The target is the capsid protein from unclassified RNA viruses ShiM-2016, possibly only one domain of it.

Target sequence: MSISLKDTKAAAVAYAIYRVRDNRAEYIGPAHSDLSKDMVILTSQAPKVTATSYGNRRSNLNVVQTTQVTTPVSSDQVKRDMKLDASASIPNGATLAQFKELTARLASALADDALVESFFLTGKIEY

Starting antibody, heavy then light variable domain, each numbered sequentially from its own first residue: VH: EVKLLESGGGLVKPGGSLKLSCTASGITLNVFPMSWVRQIPEKRLEWVASIDIDGNTGYPDSVAGRFTISRDNVRNILYLQMSSLRSEDTALYYCARYGMHSYWGQGTLVTVSS VL: DIVMTQAAFSNPVTLGTSASISCRSTKSLVAFFDINNLYWYLQKPGQSPQLLIYQGSNRASGVPNRFSSSGSGTDFTLRISRVEAEDVGVYYCAQDLKDPDTFGGGTKLEIK

Predicted starting complex, target first:
Amino acid sequence: MSISLKDTKAAAVAYAIYRVRDNRAEYIGPAHSDLSKDMVILTSQAPKVTATSYGNRRSNLNVVQTTQVTTPVSSDQVKRDMKLDASASIPNGATLAQFKELTARLASALADDALVESFFLTGKIEY
Amino acid sequence: EVKLLESGGGLVKPGGSLKLSCTASGITLNVFPMSWVRQIPEKRLEWVASIDIDGNTGYPDSVAGRFTISRDNVRNILYLQMSSLRSEDTALYYCARYGMHSYWGQGTLVTVSS
Amino acid sequence: DIVMTQAAFSNPVTLGTSASISCRSTKSLVAFFDINNLYWYLQKPGQSPQLLIYQGSNRASGVPNRFSSSGSGTDFTLRISRVEAEDVGVYYCAQDLKDPDTFGGGTKLEIK
């Protein structure tokens, strides 16, 4: 029971199921240890149907990895977590084709090194 | 070598408070969910608090509102703040990690009596 | 709450024979990906609980293959083939599918 993702060299990385609880699944990758995280976490919340709406499914995919960085007080490395979340709110009844327009745009933004560096690493927002 | 060491137990009167500590070495407390589990002498195990890697906490109704789990990731210490203690809270309290690599401390005894 | 039920005692066993310990839950422990959220712990006299089985049937690291768990959903059985003196203690089943996490009352394994 695993999810196969790709690293930056397009090599497969297997994330094995560690824990499933209610609507939350926690997967651990090969670098996960007692001291460091390498995880993928899936959560999903069912639509709340009302008299006027079939509601939205709300889902999150979280990638967490522990990395090492320096601090203001030392050049020694300390462990800090990085995380990236993808959240979706999908109207019940939406088709795969409809949703793929969103995932395609998000994937292309995350694949754009200039955007990732300027926005995520340095916080620059351009007009 | 992994070690979980509980401390802070003792004798307390009903209505009192205690803060339990669990000092961890060989593991980092935020890479897997952590729990406090108590055992009434010669009786069953009872989960009393959990904290997941995102900091979400959970409690059974028997202690909800009275117990608070927290984690100091810098010092690598897991806490259980207990308040409004009752005689039925008398137990040996374990710091524990469930799952594939389960680790349990030796426990710290809390006695609540008038 | 999911109630986990065990008998308080197993039948006393002779060393080298097999023992079985049953656990029943009030709700199915099968979750996403058909994972059974069932765990077995052994608490030897004077010791903390130690994990034997996780996710229904997987043996924890260092647990001999004479320990096995079978069953799915609501009924589970821990089997110990070739019981040894060191197997004496109380066996707990547990679930972590849903808050509150719950333990069975424990089954004491006794040697004749």

The structures and the rankings below are both computed predictions, and no experiment stands behind either.

The first variant combined heavy Tyr98→Phe + light Asp96→Tyr. Heavy Tyr98, in CDR-H3, made a backbone hydrogen bond to target Tyr18. Light Asp96, in CDR-L3, formed a salt bridge with target Arg19 and a backbone hydrogen bond to Arg21. The variant underperformed the starting design in silico, so the start remained the reference. Neither new residue could be placed reliably. The loss of a negative charge beside two arginines is a plausible cause, though the two changes were not separated.

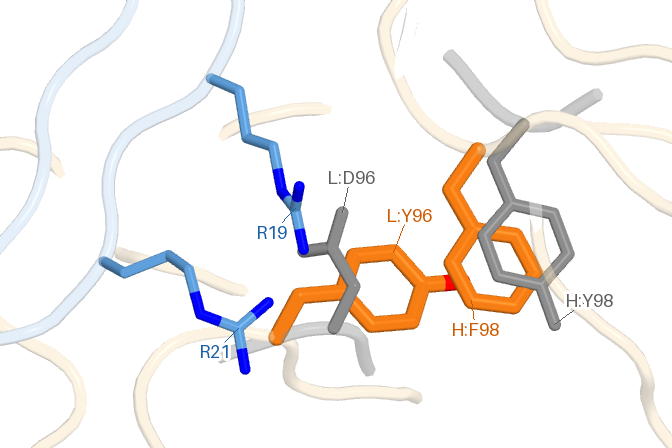
Light Asp96→Tyr and heavy Tyr98→Phe near target Arg19 and Arg21, with the old side chains gray, the new ones orange and the target's residues blue. Each close-up shows one of several predicted models, with close polar atoms joined by dashes; the text goes by what most predictions agree on, which may be fewer bonds.

Next came heavy Phe32→Ile + light Lys98→Asp, again on the starting design. Heavy Phe32, in CDR-H1, packed against target Tyr18 and His32, while light Lys98, in CDR-L3, made only slight contact with Arg21 and Asp22. The modelled interface deteriorated, and the change was not kept. The model gave no dependable position for either new side chain, so the contacts leave the result unexplained.

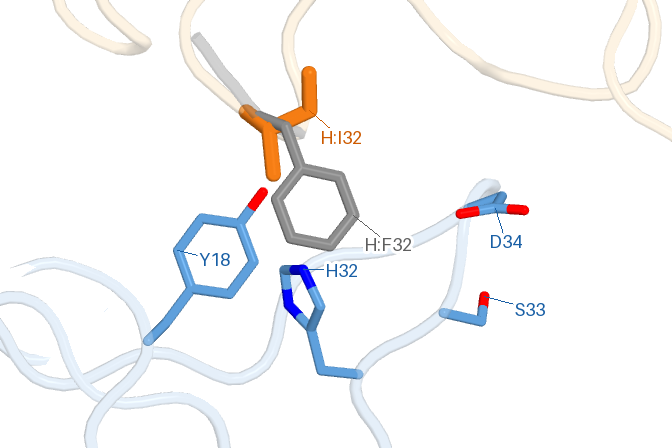
Heavy Phe32→Ile, drawn with target Tyr18, His32, Ser33 and Asp34.

Heavy Thr28→Leu + heavy Pro33→Leu altered two other CDR-H1 positions of the starting design. Thr28 shared a backbone-to-backbone hydrogen bond with target Asp34 and touched Leu35; Pro33 lay against Tyr18 and Arg19. Predicted binding was improved, and this became the best design so far. Leu28 kept both of the old contacts. Leu33 stayed against Arg19 and gained a backbone hydrogen bond to Tyr18, perhaps because proline's constraint on the backbone was gone. Heavy His101 now reached Ile28, but heavy Tyr103 lost its hydrogen bond to Asp34, and the light Gln55 side chain lost its bond to the Tyr18 backbone.

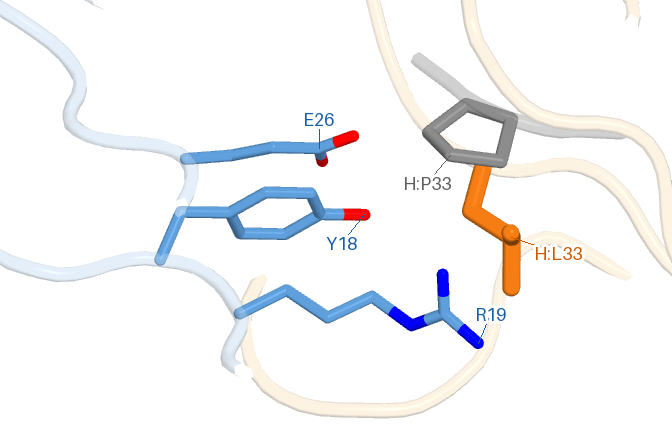
Heavy Pro33→Leu, drawn with target Tyr18, Arg19 and Glu26.

On that design, heavy Asp54→Val + heavy Met100→Trp was tried. Asp54, in CDR-H2, formed salt bridges with target Arg24 and Lys83; Met100, in CDR-H3, packed on Tyr18. The variant was inferior by the score and was dropped. Trp100 covered both Tyr18 and Ile28, and the hydrogen bonds from heavy Tyr103 and light Gln55 returned, but Val54 held no stable contact. An uncharged side chain cannot replace aspartate's pairing with basic residues, which probably contributed.

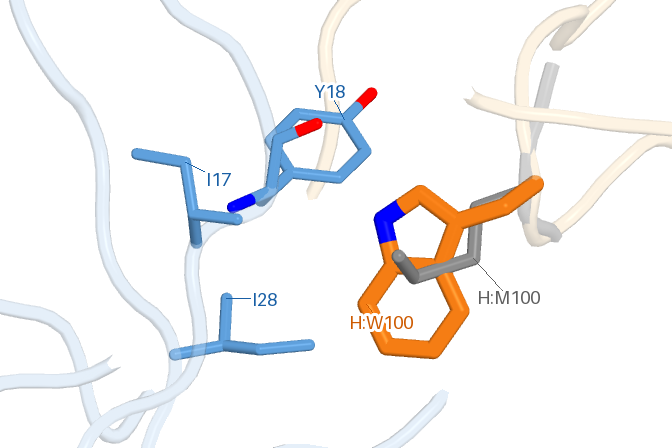
Heavy Met100→Trp, drawn with target Ile17, Tyr18 and Ile28.

Heavy Leu28→Thr + heavy Leu33→Ala + light Ile35→Val trimmed three side chains of the best design so far. Leu28 bonded to Asp34 through its backbone and packed on Leu35, Leu33 bonded to Tyr18 through its backbone and packed on Arg19, and light Ile35, in CDR-L1, sat against Ile17. Predicted binding was essentially unchanged, so the parent was retained. Thr28 lost only the Leu35 packing, while Ala33 and Val35 preserved their predecessors' contacts. That suggests the earlier gain owed more to removing proline than to leucine's bulk.

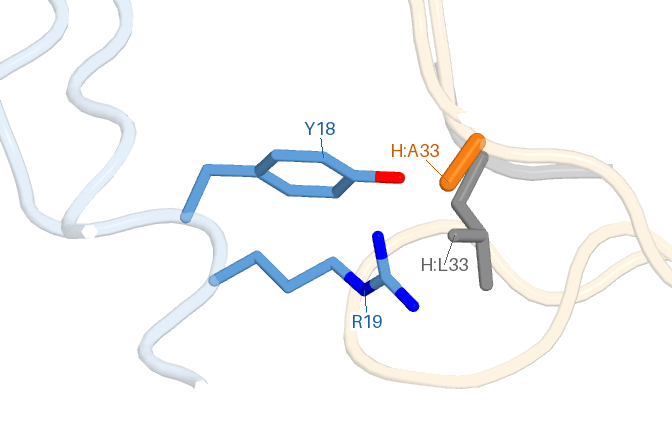
Heavy Leu33→Ala, drawn with target Tyr18 and Arg19.

A further CDR-H1 variant was heavy Leu28→Ala + heavy Val31→Ile + heavy Leu33→Gly. Leu28 and Leu33 had the contacts just described; Val31 made a backbone hydrogen bond to target His32 and packed on Asp34, Ser36 and Lys37. This version was far less likely to bind, by the model, and was discarded. None of the three new residues had a trustworthy position. Glycine's flexibility may have loosened the loop, but the combination hides which change mattered.

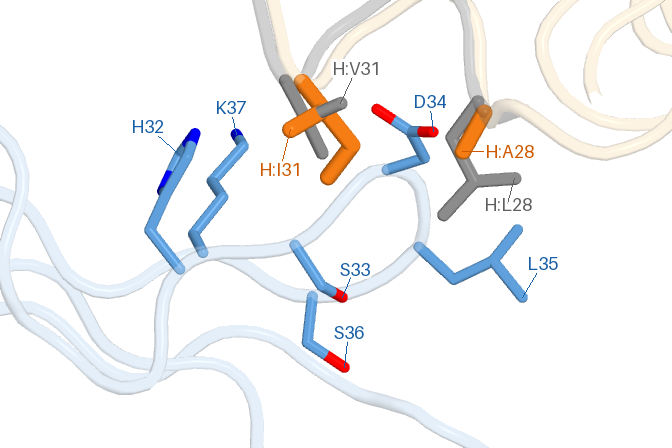
Heavy Val31→Ile and Leu28→Ala, drawn with target His32, Ser33, Asp34, Leu35, Ser36 and Lys37.

Heavy Phe32→Tyr + heavy Leu33→Ser + light Asp99→Tyr followed, on the same parent. Phe32 packed on target Tyr18 and His32, Leu33 contacted Tyr18 and Arg19, and light Asp99, in CDR-L3, paired with and packed on Arg21. The score barely distinguished this variant from the best design so far, which stayed in place. Tyr32 kept Phe32's contacts, Ser33 hydrogen bonded to Arg19, and Tyr99 packed on Arg21 without the salt bridge. New hydrogen bonds from light Asn37, Gln55 and Leu97 may have offset that lost charge pairing.

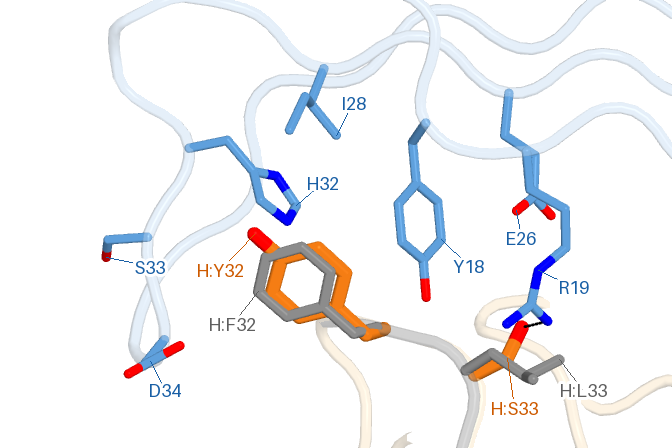
Heavy Phe32→Tyr and Leu33→Ser, drawn with target Tyr18, Arg19, Glu26, Ile28, His32, Ser33 and Asp34.

Heavy Asn30→Trp + light Ile35→Met was then applied to that parent. Asn30, in CDR-H1, made a backbone hydrogen bond to target Lys37, and Ile35 packed on Ile17. The modelled interface deteriorated sharply, and neither change was carried forward. Both new side chains lacked a reliable placement. Tryptophan is much larger than asparagine, so crowding at position 30 is a reasonable suspicion.

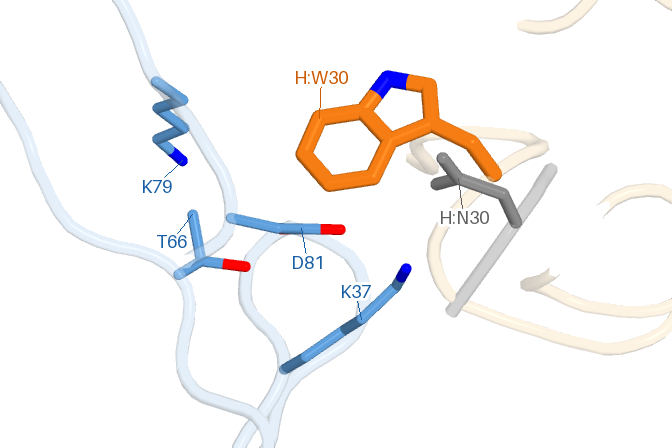
Heavy Asn30→Trp, drawn with target Lys37, Thr66, Lys79 and Asp81.

Another aromatic was placed at the same heavy position in heavy Asn30→Tyr + light Phe33→Trp. Asn30 still offered its backbone bond to Lys37, and light Phe33, in CDR-L1, packed on target Met1 and Tyr27. This variant too was heavily outperformed in silico by its parent, which remained the best design so far. Again the model could not settle either new residue. Bulk at heavy 30 fits both results, although each included a light-chain change.

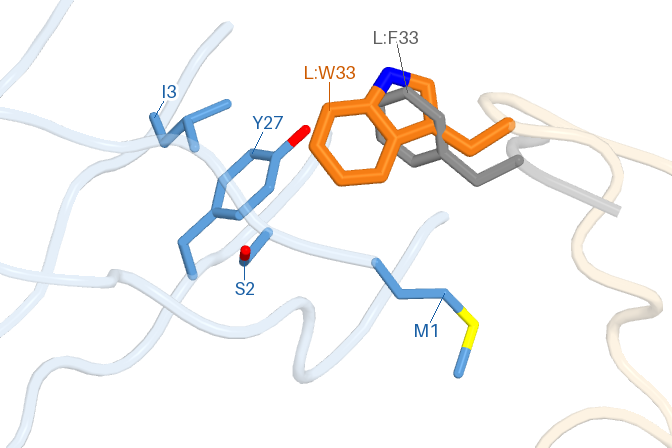
Light Phe33→Trp, drawn with target Met1, Ser2, Ile3 and Tyr27.

Heavy Phe32→Leu + heavy Met100→Phe changed two residues that both packed on target Tyr18, with Phe32 also touching His32. The variant was superior by the score and became the best design so far. Leu32 packed on Tyr18 and Met39; Phe100 packed on Tyr18 and added a backbone hydrogen bond to it. Tyr103 regained its hydrogen bond to Asp34, and light Gln55 its bond to the Tyr18 backbone, while Leu33's backbone bond and His101's packing on Ile28 were lost. Nonpolar contact with Met39 and an aromatic side chain against Tyr18 may both have helped.

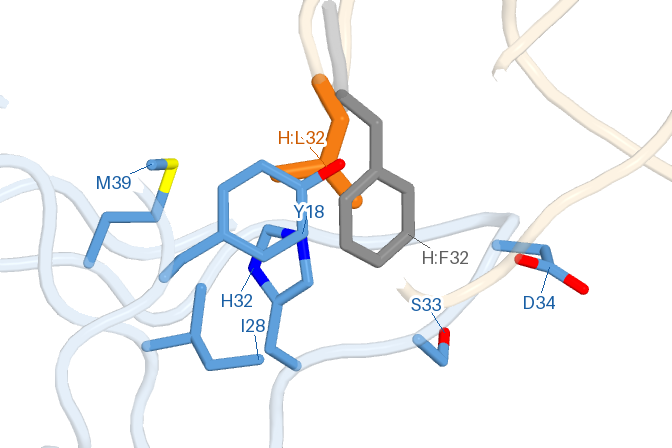
Heavy Phe32→Leu, drawn with target Tyr18, Ile28, His32, Ser33, Asp34 and Met39.

Heavy Arg97→Lys + light Phe33→Lys tested two lysines on this new parent. Arg97, in CDR-H3, formed a salt bridge with target Asp34, and Phe33 packed on Met1. Predicted binding was greatly reduced, and the parent was kept. Lys33 still lay against Met1, but Lys97 found no lasting partner, and the backbone bonds from heavy Val31 and Phe100 disappeared. Losing the salt bridge probably hurt; positive charge alone did not preserve it.

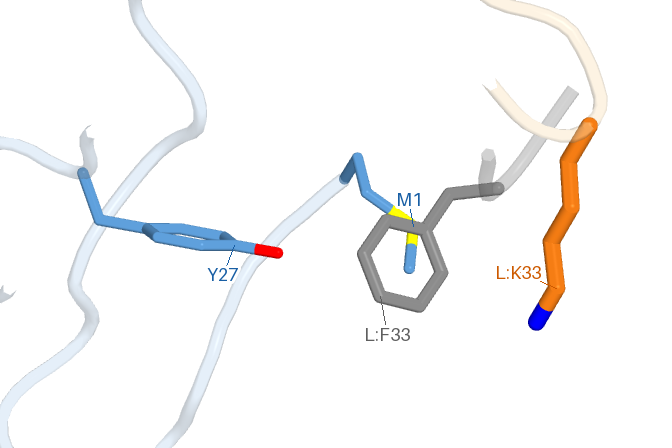
Light Phe33→Lys, drawn with target Met1 and Tyr27.

Heavy Ile27→Phe + heavy Leu32→Pro + light Ile35→Phe came next. Ile27, in CDR-H1, packed on target Asp34, Leu32 on Tyr18 and Met39, and light Ile35 on Met1 and Ile17. By the model, this variant was much less likely to bind, and it was set aside. No new residue was confidently positioned. Proline's rigidity within CDR-H1 is one possible cause, but the larger phenylalanines cannot be excluded.

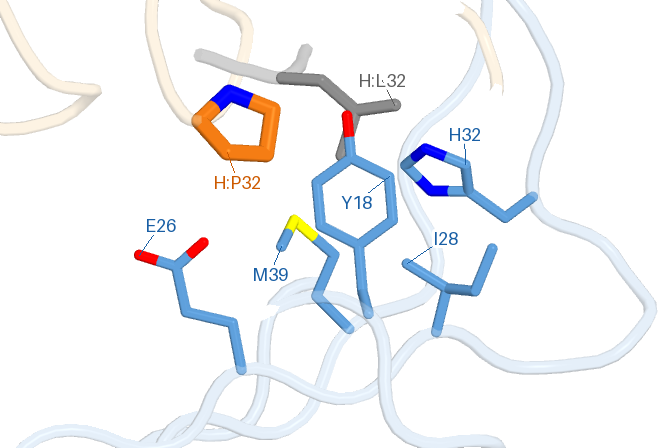
Heavy Leu32→Pro, drawn with target Tyr18, Glu26, Ile28, His32 and Met39.

The next variant joined heavy Ile53→Leu + heavy Tyr103→Ile + light Asp96→Thr. Ile53, in CDR-H2, packed on target Met39 and Ile41; Tyr103, in CDR-H3, hydrogen bonded to and packed on Asp34; Asp96 made a backbone hydrogen bond to Arg21. The modelled interface was far inferior to its parent's, so nothing was adopted. Leu53 packed well, even adding Lys37, but Ile103 had no stable contact and Thr96 only grazed Val20 and Arg21. Isoleucine's side chain cannot hydrogen bond, a likely part of the loss.

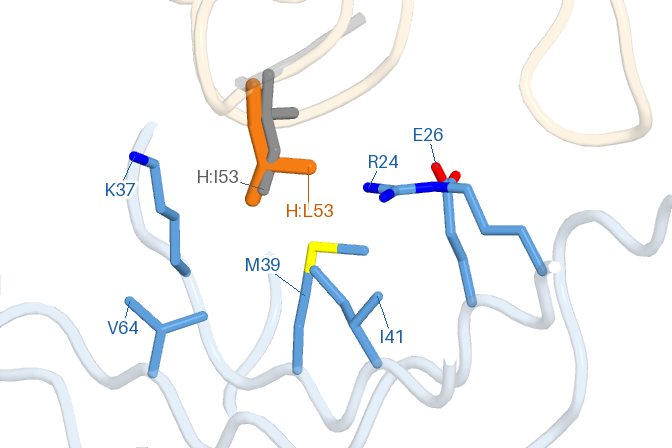
Heavy Ile53→Leu, drawn with target Arg24, Glu26, Lys37, Met39, Ile41 and Val64.

Heavy Leu28→Gln + heavy Leu32→Gln put polar side chains into CDR-H1. Leu28 held its backbone bond to Asp34 and packed on Leu35, while Leu32 packed on Tyr18 and Met39. The variant underperformed by a wide margin in silico, leaving the parent as the best design so far. Neither glutamine had a confident location. Polarity against the nonpolar Met39 may explain it, with position 32 the likelier culprit, since Thr28 had been tolerated in earlier company.

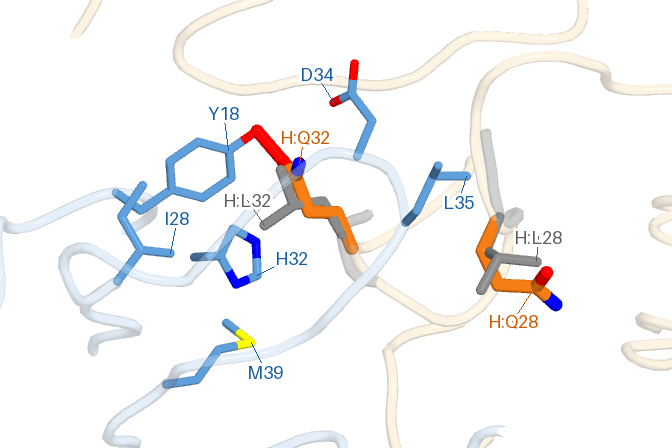
Heavy Leu32→Gln and Leu28→Gln, drawn with target Tyr18, Ile28, His32, Asp34, Leu35 and Met39.

Heavy Gly58→Tyr + light Leu97→Ala + light Asp101→Pro was also built on that parent. Gly58, in CDR-H2, had no stable target contact; Leu97 made a backbone hydrogen bond to target Arg21, and Asp101 a salt bridge with it, both from CDR-L3. Predicted binding was improved, and all three changes were adopted. The new residues themselves made only marginal contacts: Tyr58 with Arg24, Ala97 with Val20 and Arg21, Pro101 with Arg21. Nearby, however, light Asp96 gained a salt bridge with Arg21, and Asp99 gained one with Arg19 while packing on Arg21. This charge pairing may account for the gain.

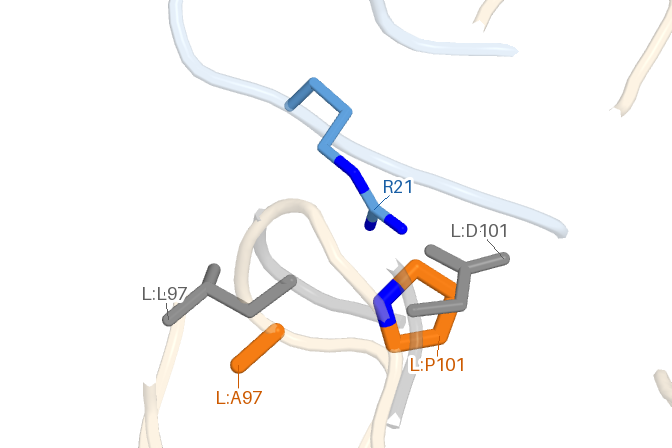
Light Leu97→Ala and Asp101→Pro, drawn with target Arg21.

That last variant was the overall best, ranked far above the starting antibody, though confidence in its modelled interface is only moderate.

Final design, heavy then light variable domain: VH: EVKLLESGGGLVKPGGSLKLSCTASGILLNVLLMSWVRQIPEKRLEWVASIDIDGNTYYPDSVAGRFTISRDNVRNILYLQMSSLRSEDTALYYCARYGFHSYWGQGTLVTVSS VL: DIVMTQAAFSNPVTLGTSASISCRSTKSLVAFFDINNLYWYLQKPGQSPQLLIYQGSNRASGVPNRFSSSGSGTDFTLRISRVEAEDVGVYYCAQDAKDPPTFGGGTKLEIK

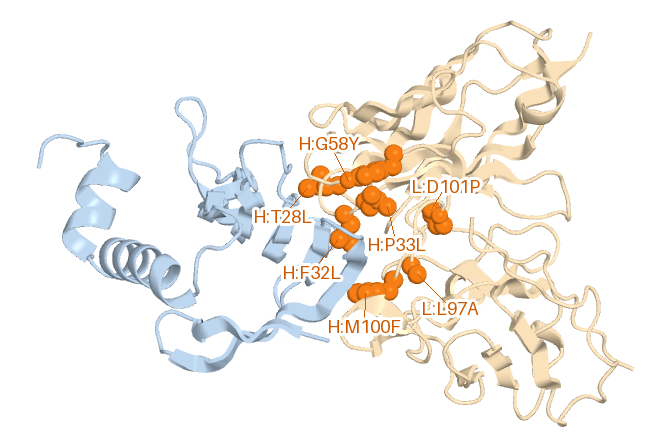
The whole final complex, with the target pale blue, the binder pale orange, and the side chains that differ from the start shown as orange spheres.

Overall, the predictions favor a binder that lays CDR-H1 along the target's Tyr18, His32 to Lys37 and Met39, and surrounds that contact with charge pairs. At heavy 32, leucine was in the best design and aromatic residues were serviceable; isoleucine, proline and glutamine appeared only in losing combinations. Heavy 33 accepted leucine, alanine or serine, and the results favor avoiding proline there. Heavy 28 worked with leucine or threonine. Heavy 30 is best left as asparagine, since both large aromatics accompanied severe losses. Heavy 53 wants a nonpolar side chain for Met39 and Ile41.

In CDR-H3, the predictions favor Arg97 and Tyr103 for target Asp34, and Phe100 against Tyr18. Acidic side chains suit the target's arginines: heavy Asp52 and Asp54 face Arg24, and light Asp96 and Asp99 face Arg19 and Arg21. Not every acid is essential, as light Asp99 could become tyrosine without a predicted penalty and Asp101 was replaced in the winning combination. Heavy Asp52 also sits near the like-charged Glu26, a possible weak point. In CDR-L1, Phe33 and Ile35 supply nonpolar contact to Met1 and Ile17. Because every variant carried several changes, these are preferences to test one at a time, not settled rules.